The target is a helix-turn-helix domain protein from Phascolarctobacterium.

Target sequence: MQKYIGRQLKTARLNKKLTQEQIAEAVGLSAKHYGCIERGEVSTTVAVLTRLQQVLEFEVSIMIKK

Starting antibody Fv, numbered sequentially along each chain: VH: EVQLVQSGAEVKKPGSSVKVSCKASGGSFRSHTMSWVRQAPGQGLEWMGVIIPIIDIANYAQKFQGRVTITADESTSTAYMELSSLRSEDTAVYYCARRSDSVSSDVFSYWGQGTLVTVSS VL: NFMLTQPHSVSESPGKTVTISCTRSSGSIGSDDVQWYQQRPGSAPTTVIYEDNKRPSGVPDRFSGSIDSSSNSASLTISGLKTEDEADYYCQSFDNDALSVVFGGGTKLTVL

Structure prediction before any mutation:
């Protein structure tokens, strides 16, 4: 799950032409922590993921359906 | 060299709004986030929020949600912070701040000179 | 949501060493990077330490940062104190659960 979410985040970020630093700072995360989420190295809360989804305008169908 | 120049001091009445500007020079504006931090007299630093101009997305500290609006104008390389429903406890120096171009956790590498906003009846 | 607690003030003589603590109230201090800022009266803050223990270019090596997991704190150490070091000092970290930046309350350093 974490690696799947991380790949979706990376794809969405690259489609917006943003760096990890830019998206992390824009949502109130450290770049270090966002990078860990994107690589699937740490789990994240639904609240954080929801904010990232809003900013990056992408859909995580598995998370949304549940 | 990045320089951040802010608008001048303001005196405001309770219930009004203030809009502080922060003009950036000496670097790319569009691709860097701009943060706002305030400091009440004799008090510590308090983070207010941040904007990323390239996609015009802002994030606000919970304390200020609903009262603060942070915007950016790429054509003038200027960020703005507007605080509404002003109270006396909003009297503070308001700073803009930006990261360096290097990859680091220091998102407050460059600071504006600060703008004193005084809220008094 | 966590707080970063610093002593309100510290003082020490020129040439001596001072350590300013920054204690995290909940969760581990090691969970994210800690920055330190110096603010002289009437001026904007400037970075003296980033990423726990790194110095920006131009910051003298008498400034050092460290993390102590056992006390759940970060520390800024200034050796060979000079009168020009008299300033307010703030630690800063990220609350990745609250999506916010956290500053410590600040420490006034007096060089007697």
């Amino acid at each position: 799950m974490q690696k799947y979410i991380g790949r979706q985040l990376k794809t969405a970020r690259l489609n917006k032409k943003l760096t990890q630093e830019q998206i992390a700072e824009a949502v109130g995360l450290s770049a270090k922590h966002y990078g860990c989420i994107e690589r699937g190295e740490v789990s994240t809360t639904v609240a954080v993921l929801t904010r990232l989804q809003q900013v990056l305008e992408f859909e995580v169908s598995i998370m949304i359906k549940k | 060299e990045v320089q951040l120049v802010q608008s001048g001091a303001e005196v405001k009445k309770p219930g009004s709004s203030v809009k502080v500007s922060c003009k950036a020079s000496g670097g790319s504006f569009r691709s860097h986030t701009m943060s706002w931090v305030r400091q009440a007299p004799g008090q510590g630093l308090e983070w207010m929020g941040v904007i990323i101009p390239i996609i015009d997305i802002a994030n606000y500290a919970q304390k200020f949600q609903g009262r603060v609006t942070i915007t950016a104008d790429e054509s003038t390389s200027t960020a703005y912070m507007e605080l509404s429903s002003l109270r006396s406890e909003d009297t503070a120096v308001y700073y803009c701040a930006r990261r360096s171009d290097s990859v680091s956790s220091d998102v407050f590498s460059y600071w504006g000179q600060g703008t004193l906003v005084t809220v008094s009846s | 949501n966590f707080m970063l607690t610093q002593p309100h003030s510290v003082s020490e003589s020129p040439g001596k060493t001072v350590t300013i603590s920054c204690t995290r109230s909940s969760g581990s201090i090691g969970s994210d990077d800690v920055q330190w800022y110096q603010q002289r009266p009437g001026s904007a803050p400037t970075t003296v330490i980033y990423e726990d223990n790194k110095r920006p270019s131009g910051v003298p090596d008498r400034f050092s940062g460290s993390i102590d997991s056992s006390s759940n704190s970060a520390s800024l150490t200034i050796s060979g104190l000079k009168t020009e070091d008299e300033a307010d000092y703030y630690c800063q970290s990220f609350d990745n659960d609250a999506l916010s930046v956290v500053f410590g309350g600040g420490t006034k350093l007096t060089v007697l």

All structures and effects on binding here are computed, reflecting how a structure prediction model judges the interface, and none is measured.

## Step 1: heavy I52Q/light N96H

Heavy I52Q/light N96H comes out far behind the starting sequence in the prediction. Heavy Ile52 originally rests against target Gln22 and Ala26, while light Asn96 touches target Leu29 and His33 and hydrogen-bonds to the Ser30 backbone. The variant cannot be placed reliably on the target. Either the more polar glutamine or the bulkier histidine could be responsible, and neither is kept.

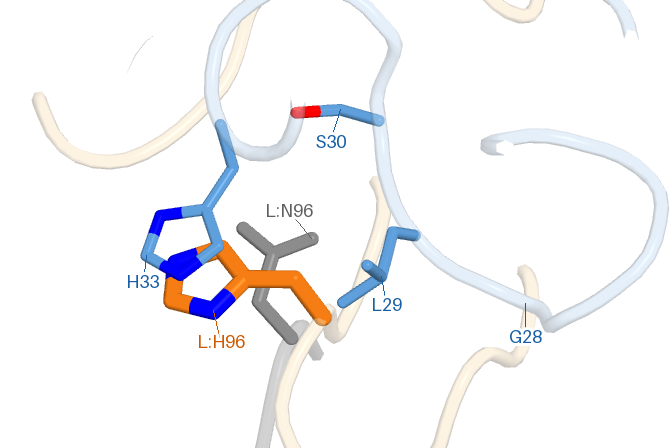
Light N96H, laid onto the earlier pose, with the old side chain gray, the new one orange, and target Leu29, Ser30 and His33 blue. Here and below, any dashes link polar atoms that lie close in one sampled model; only those that persist from model to model count as bonds in the text.

## Step 2: heavy R30N/T33Q

The prediction puts heavy R30N/T33Q far behind the parent sequence. Heavy Arg30 has no stable target contact, whereas heavy Thr33 sits against target Glu25 and hydrogen-bonds to it. No dependable pose emerges for the variant. Position 33 is the likelier cause because it lies in the interface, though the mutations are not separated.

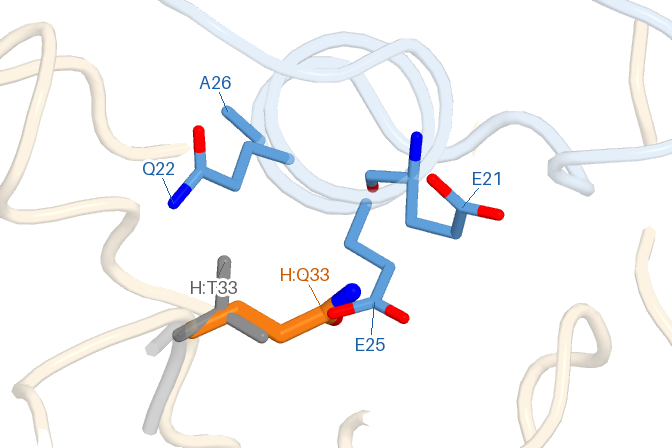
Heavy T33Q, overlaid on the earlier pose, near target Glu21, Gln22 and Glu25.

## Step 3: heavy I55L

Heavy I55L comes out level in the prediction, so the parent sequence stays. Leucine keeps the isoleucine's contact with target Leu18 and also reaches target Val55. Elsewhere, hydrogen bonds from heavy Ala58 to target Arg51 and from heavy Asn59 to the target Val27 backbone disappear, which may offset the added hydrophobic contact.

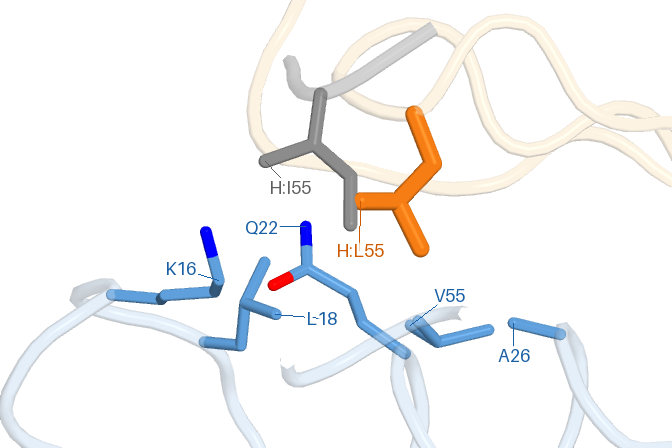
Heavy I55L beside target Leu18, Gln22, Ala26 and Val55.

## Step 4: heavy T33A

With heavy T33A, the design comes out behind in the prediction. Alanine lacks the hydroxyl through which threonine bonds to target Glu25, and the variant's placement is uncertain. That bond seems to matter in this parent sequence.

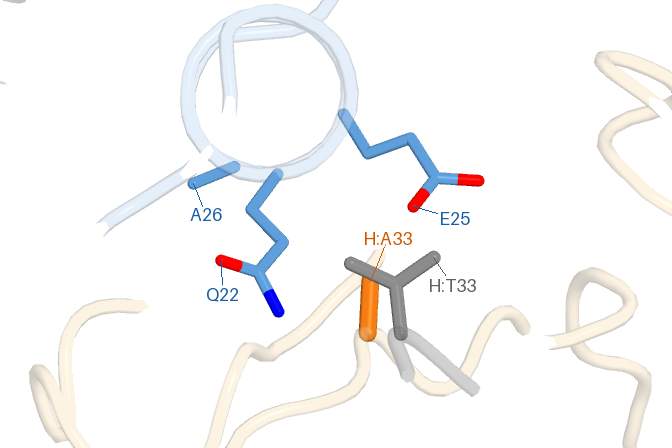
Heavy T33A with target Gln22, Glu25 and Ala26.

## Step 5: light V101K

Light V101K comes out ahead in the prediction and becomes the parent sequence. The valine makes no lasting target contact, but the longer, positively charged lysine forms a salt bridge with target Glu25, the probable source of the gain.

Nearby contacts shift too. Heavy Ile52 now touches target Glu25, and heavy Asn59 moves its hydrogen bond from the target's Val27 backbone to that of Glu25. Heavy Asp106 ends up close to the same glutamate, bringing like charges together.

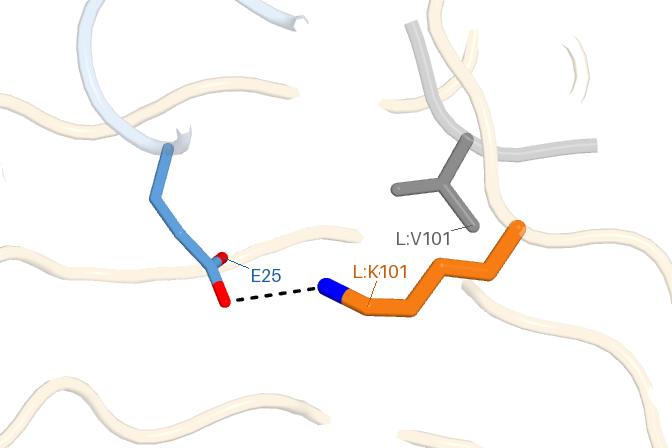
Light V101K and target Glu25.

## Step 6: heavy T33K/I54H

In the prediction, heavy T33K/I54H falls behind the parent sequence. Heavy Lys33 still lies against target Glu25 and adds a hydrogen bond through its own backbone. Heavy His54 gives up the isoleucine's packing against target Leu18 and only grazes Ala26 and Val55. Hydrogen bonds from heavy Ser31 to target Gln22 and from heavy Asn59 to target Glu25 also go, although Asn59 gains one to target Arg51. The losses appear to outweigh the gains, with neither mutation isolated as the cause.

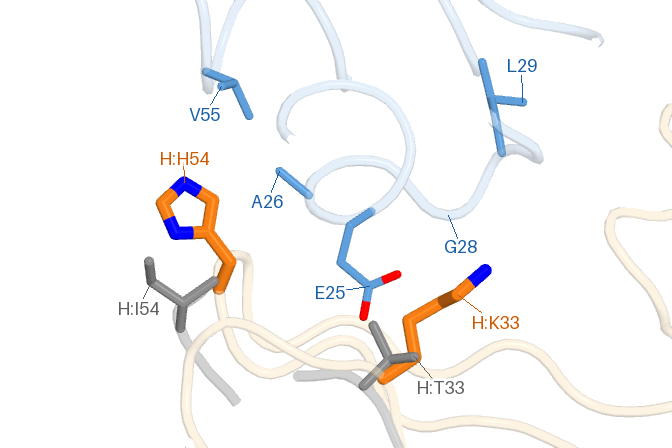
Heavy T33K/I54H, with the old binder laid onto the new pose, near target Glu25, Ala26 and Val55.

## Step 7: light D32Y

Light D32Y lands far behind in the prediction. The aspartate hydrogen-bonds to Ser30 in a target loop, and with tyrosine the model finds no convincing arrangement of the complex. A large aromatic ring probably cannot reproduce that short polar contact.

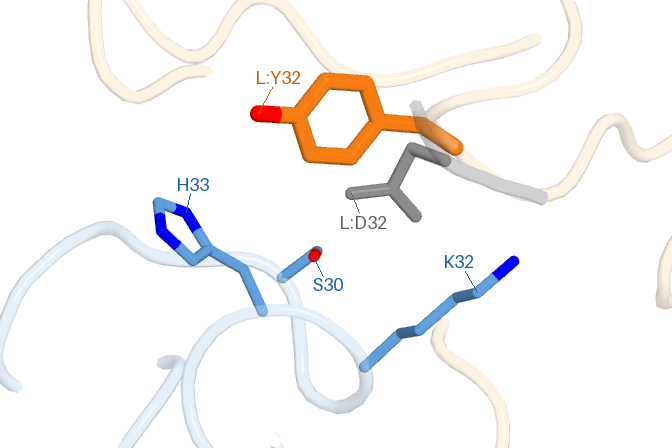
Light D32Y next to target Ser30, Lys32 and His33.

## Step 8: heavy N59L

The heavy N59L variant comes out far behind the parent sequence in the prediction. The asparagine hydrogen-bonds to the backbone of target Glu25, while the leucine variant has no reliable pose. Leucine is similar in size but its side chain cannot form hydrogen bonds, which suggests that polarity matters here.

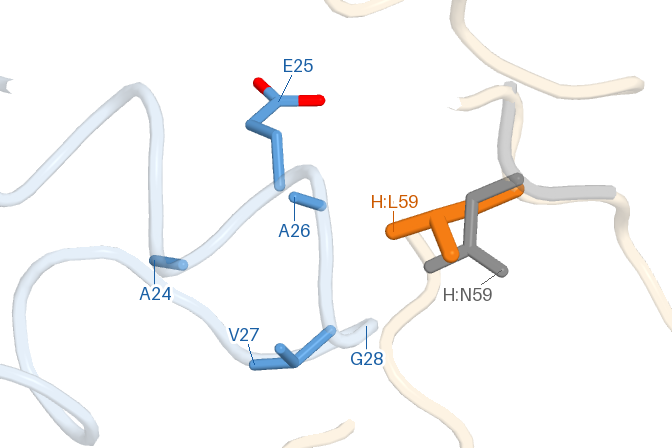
Heavy N59L, superimposed on the earlier pose, along target Ala24 to Gly28.

## Step 9: heavy S31Y/R99G

Heavy S31Y/R99G comes out behind in the prediction. The backbone of heavy Ser31 hydrogen-bonds to target Gln22, which the tyrosine merely brushes. Heavy Arg99 lies against target Glu21 and forms a salt bridge with it, whereas glycine offers no steady contact. A new hydrogen bond from heavy Ser105 to target Glu25 apparently fails to compensate, and either mutation may carry the cost.

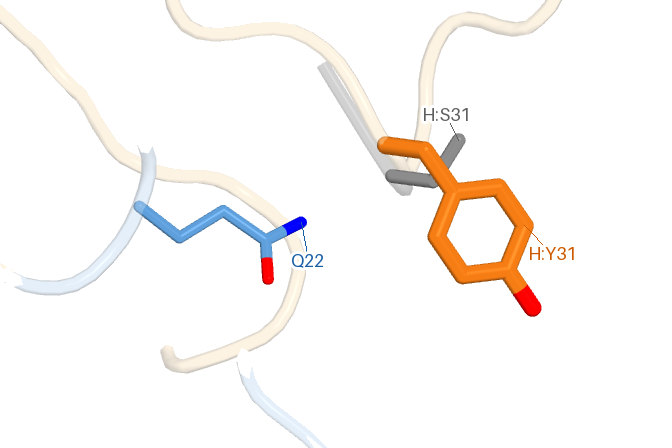
Heavy S31Y beside target Gln22.

## Step 10: heavy R99D

The prediction places heavy R99D behind the parent sequence. The arginine's packing and salt bridge with target Glu21 vanish, and aspartate finds no stable partner. Beyond the lost contact, an added negative charge plausibly suits this acidic part of the target poorly.

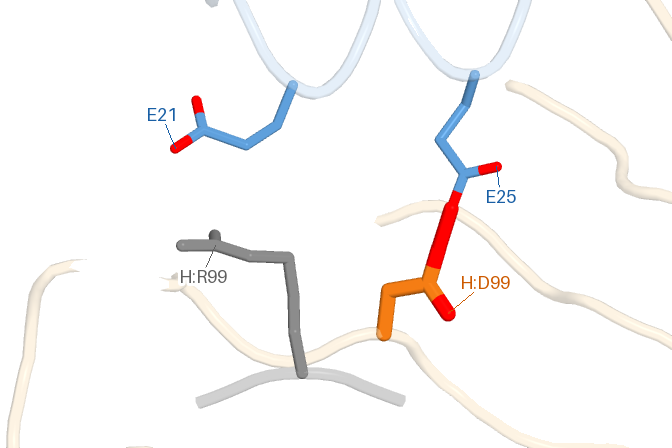
Heavy R99D with target Glu21 and Glu25.

## Step 11: heavy I55L/S104R

Heavy I55L/S104R comes out ahead in the prediction, and both mutations carry forward. Heavy Leu55 again adds target Val55 to its contact with Leu18. Heavy Arg104, like the serine, only skims target Glu21 and Ala31, now with Gln20 as well. Heavy Asn59 gains a hydrogen bond to the target Ala26 backbone.

I55L alone is level in step 3, which hints at a role for the arginine's charge near the target's acidic helix. However, that step has a different parent sequence, and the arginine shows no salt bridge, so the credit remains open.

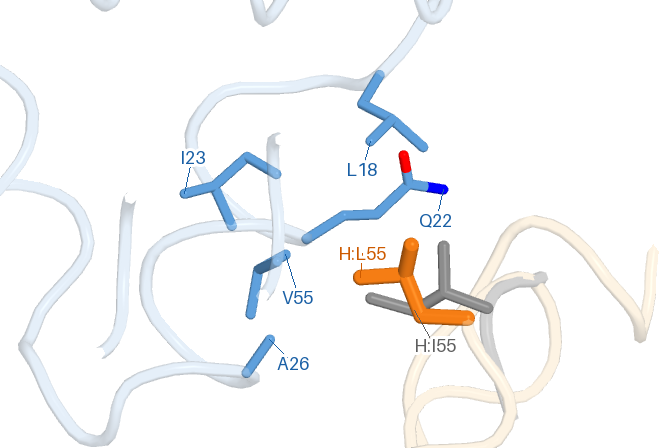
Heavy I55L among target Leu18, Ile23, Ala26 and Val55.

## Step 12: light S31R/N96S

With light S31R/N96S, the variant finishes behind in the prediction. Light position 31 hardly meets target Lys32 as either serine or arginine, though the backbone of light Gly30 gains a bond to that lysine. Light Asn96 hydrogen-bonds to the target Ser30 backbone and rests against His33, while serine makes only a hydrogen bond to His33. Losing hold of the loop backbone is a plausible explanation, but N96S is not tested alone.

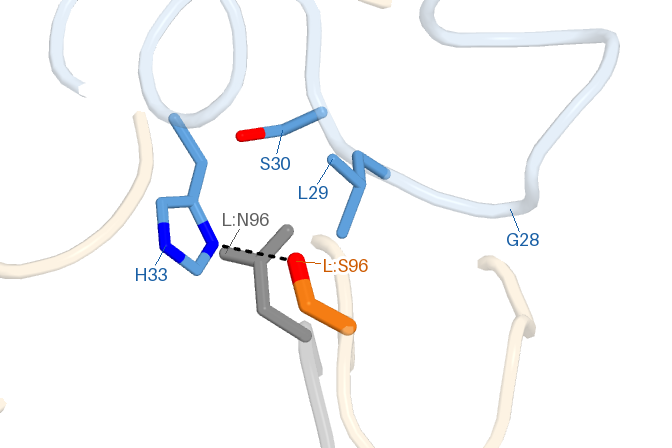
Light N96S near target Leu29, Ser30 and His33.

## Step 13: heavy I52V/D106Q

Heavy I52V/D106Q moves ahead in the prediction and becomes the parent sequence. Heavy Val52 retains the contacts with target Glu25 and Ala26 and adds Gln22. Heavy Gln106 keeps the aspartate's contact with target Ser30 and its bond to the Ala31 backbone. It also settles against target Glu21 and Glu25 and hydrogen-bonds to the Leu29 backbone. Elsewhere, heavy Thr33 gains a bond to target Glu21, and light Phe94 loses touch with target Gly28 and Leu29.

A neutral amide at heavy 106 removes the like charge beside target Glu25 and can donate hydrogen bonds. This is the more evident chemical explanation, although the valine may contribute.

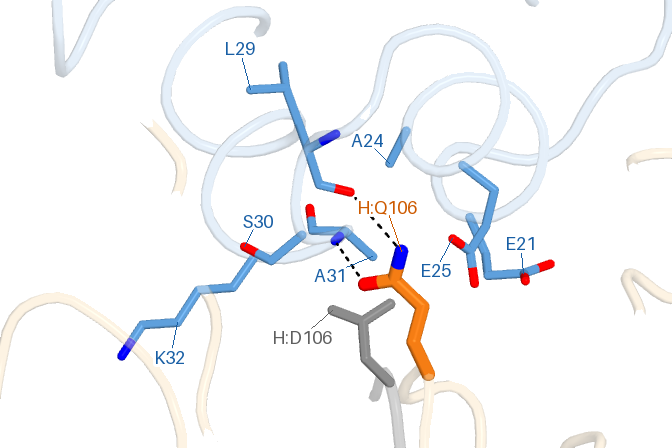
Heavy D106Q with target Glu21, Glu25, Leu29, Ser30 and Ala31.

## Step 14: light L99A

Light L99A comes out about even in the prediction and is not kept. Alanine touches target Gly28 just as leucine does. Light Phe94 regains target Gly28 and Leu29, while heavy Asn59 loses a hydrogen bond to target Arg51. The longer side chain seems dispensable in this parent sequence.

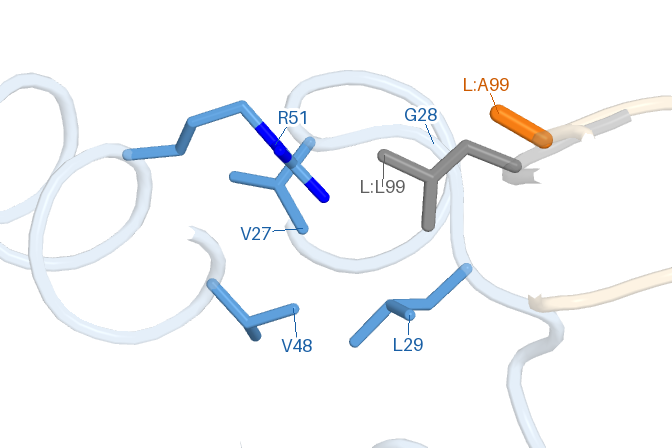
Light L99A beside target Gly28, Leu29, Val48 and Arg51.

## Step 15: heavy N59K

The prediction leaves heavy N59K far behind the parent sequence. The asparagine hydrogen-bonds to target Arg51 and to the backbones of target Glu25 and Ala26. Lysine loses these bonds and simply lies against target Ala26 and Val27. Its long, positively charged side chain may be a poor match so near the target's arginine.

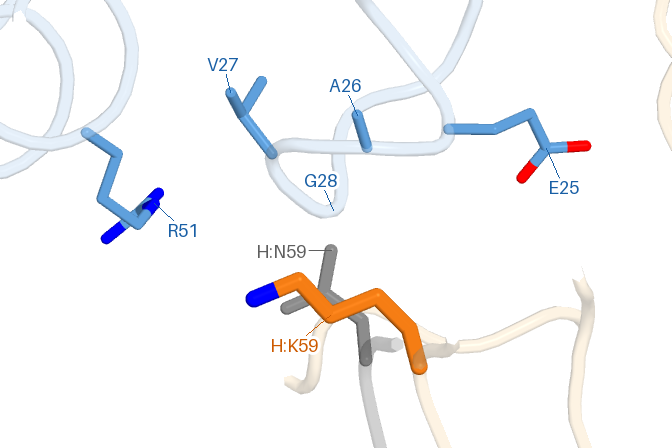
Heavy N59K near target Glu25, Ala26, Val27 and Arg51.

## Step 16: heavy R99P

Heavy R99P draws level in the prediction, and the parent sequence keeps its arginine. Proline only brushes target Glu21, so the salt bridge goes, as does the bond from heavy Thr33 to that glutamate. The contacts do not explain why this is tolerated. The salt bridge appears optional here, so steps 9 and 10 may reflect their particular substitutions or their earlier parent sequence.

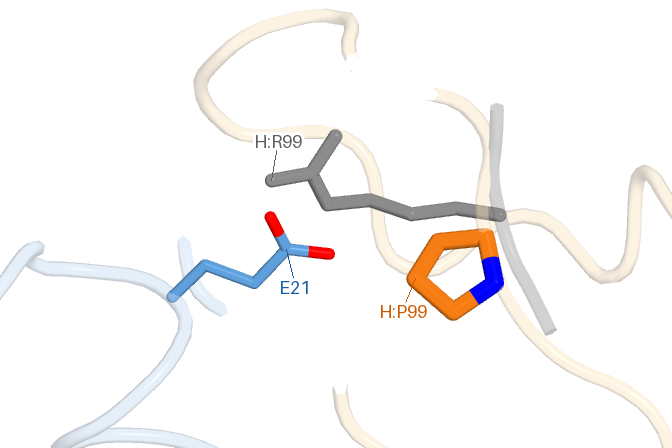
Heavy R99P and target Glu21.

## Step 17: heavy T33A/N59H

Heavy T33A/N59H comes out ahead in the prediction, and both mutations are kept. Heavy Ala33 stays against target Glu25 but loses the threonine's bond to Glu21. Heavy His59 exchanges the asparagine's hydrogen bonds for packing against target Val27 and Gly28.

These contacts do not readily explain the gain, and neither mutation is isolated. Histidine may fit where leucine and lysine do not because its ring is flat, polar and usually neutral. T33A alone falls behind in step 4, but light Lys101 and heavy Gln106 now engage target Glu25, perhaps making the threonine's hydroxyl unnecessary.

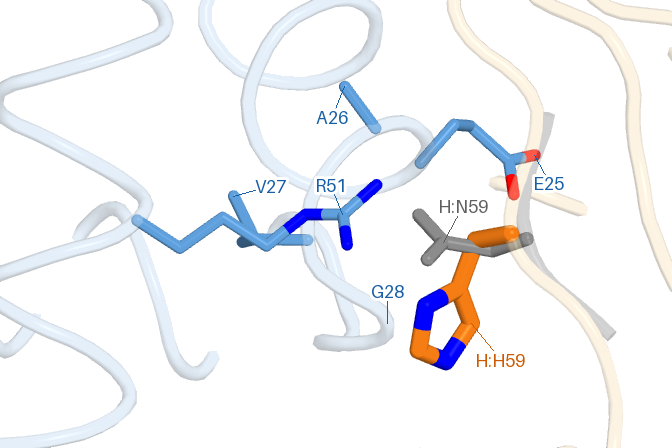
Heavy N59H with target Val27, Gly28 and Arg51.

## Final design

The best design overall is the step 17 variant, which comes out far ahead of the start in the prediction and has a confidently modelled interface. It carries heavy T33A/I52V/I55L/N59H/S104R/D106Q and light V101K.

Final sequence: VH: EVQLVQSGAEVKKPGSSVKVSCKASGGSFRSHAMSWVRQAPGQGLEWMGVIVPILDIAHYAQKFQGRVTITADESTSTAYMELSSLRSEDTAVYYCARRSDSVRSQVFSYWGQGTLVTVSS VL: NFMLTQPHSVSESPGKTVTISCTRSSGSIGSDDVQWYQQRPGSAPTTVIYEDNKRPSGVPDRFSGSIDSSSNSASLTISGLKTEDEADYYCQSFDNDALSKVFGGGTKLTVL

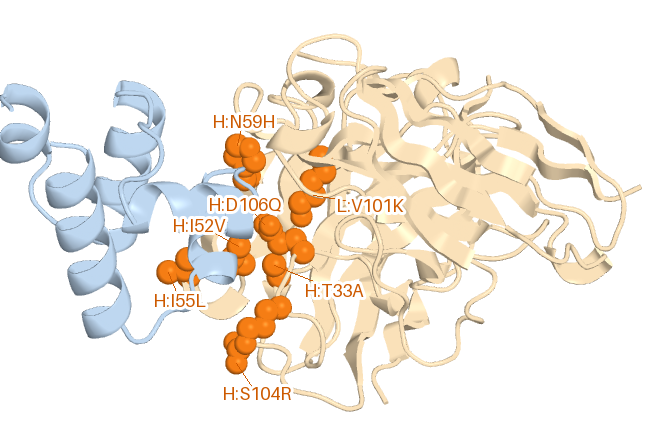
The whole final complex, with the target pale blue, the binder pale orange and side chains that differ from the start as orange spheres.

## What the predictions favor

Around target Glu21 and Glu25, the predictions favor positive or neutral partners. Lysine at light 101 has the clearest support, since it gains on its own. Glutamine at heavy 106 and arginine at heavy 104 each arrive in a favorable pair. Heavy 99 accepts arginine or, in the parent sequence tested, proline.

The patch formed by target Leu18, Ala26 and Val55 is best met by aliphatic side chains at heavy 52, 54, 55 and 57. Nearby, the favored designs have a small residue at heavy 33 and a compact, neutral polar one at heavy 59, with alanine and histidine the best combination tried.

Along target Gly28 to His33, the favored designs keep short polar side chains: light Asp32 and Asn96 bond to target Ser30, and light Asp33 pairs with target Lys32. Light 99 can be leucine or alanine.

The predictions argue against added negative charge near the target's glutamates, leucine or lysine at heavy 59, and tyrosine at light 32. With less certainty, because these mutations come in pairs, they also disfavor long side chains at heavy 33, histidine at heavy 54 and replacing light Asn96.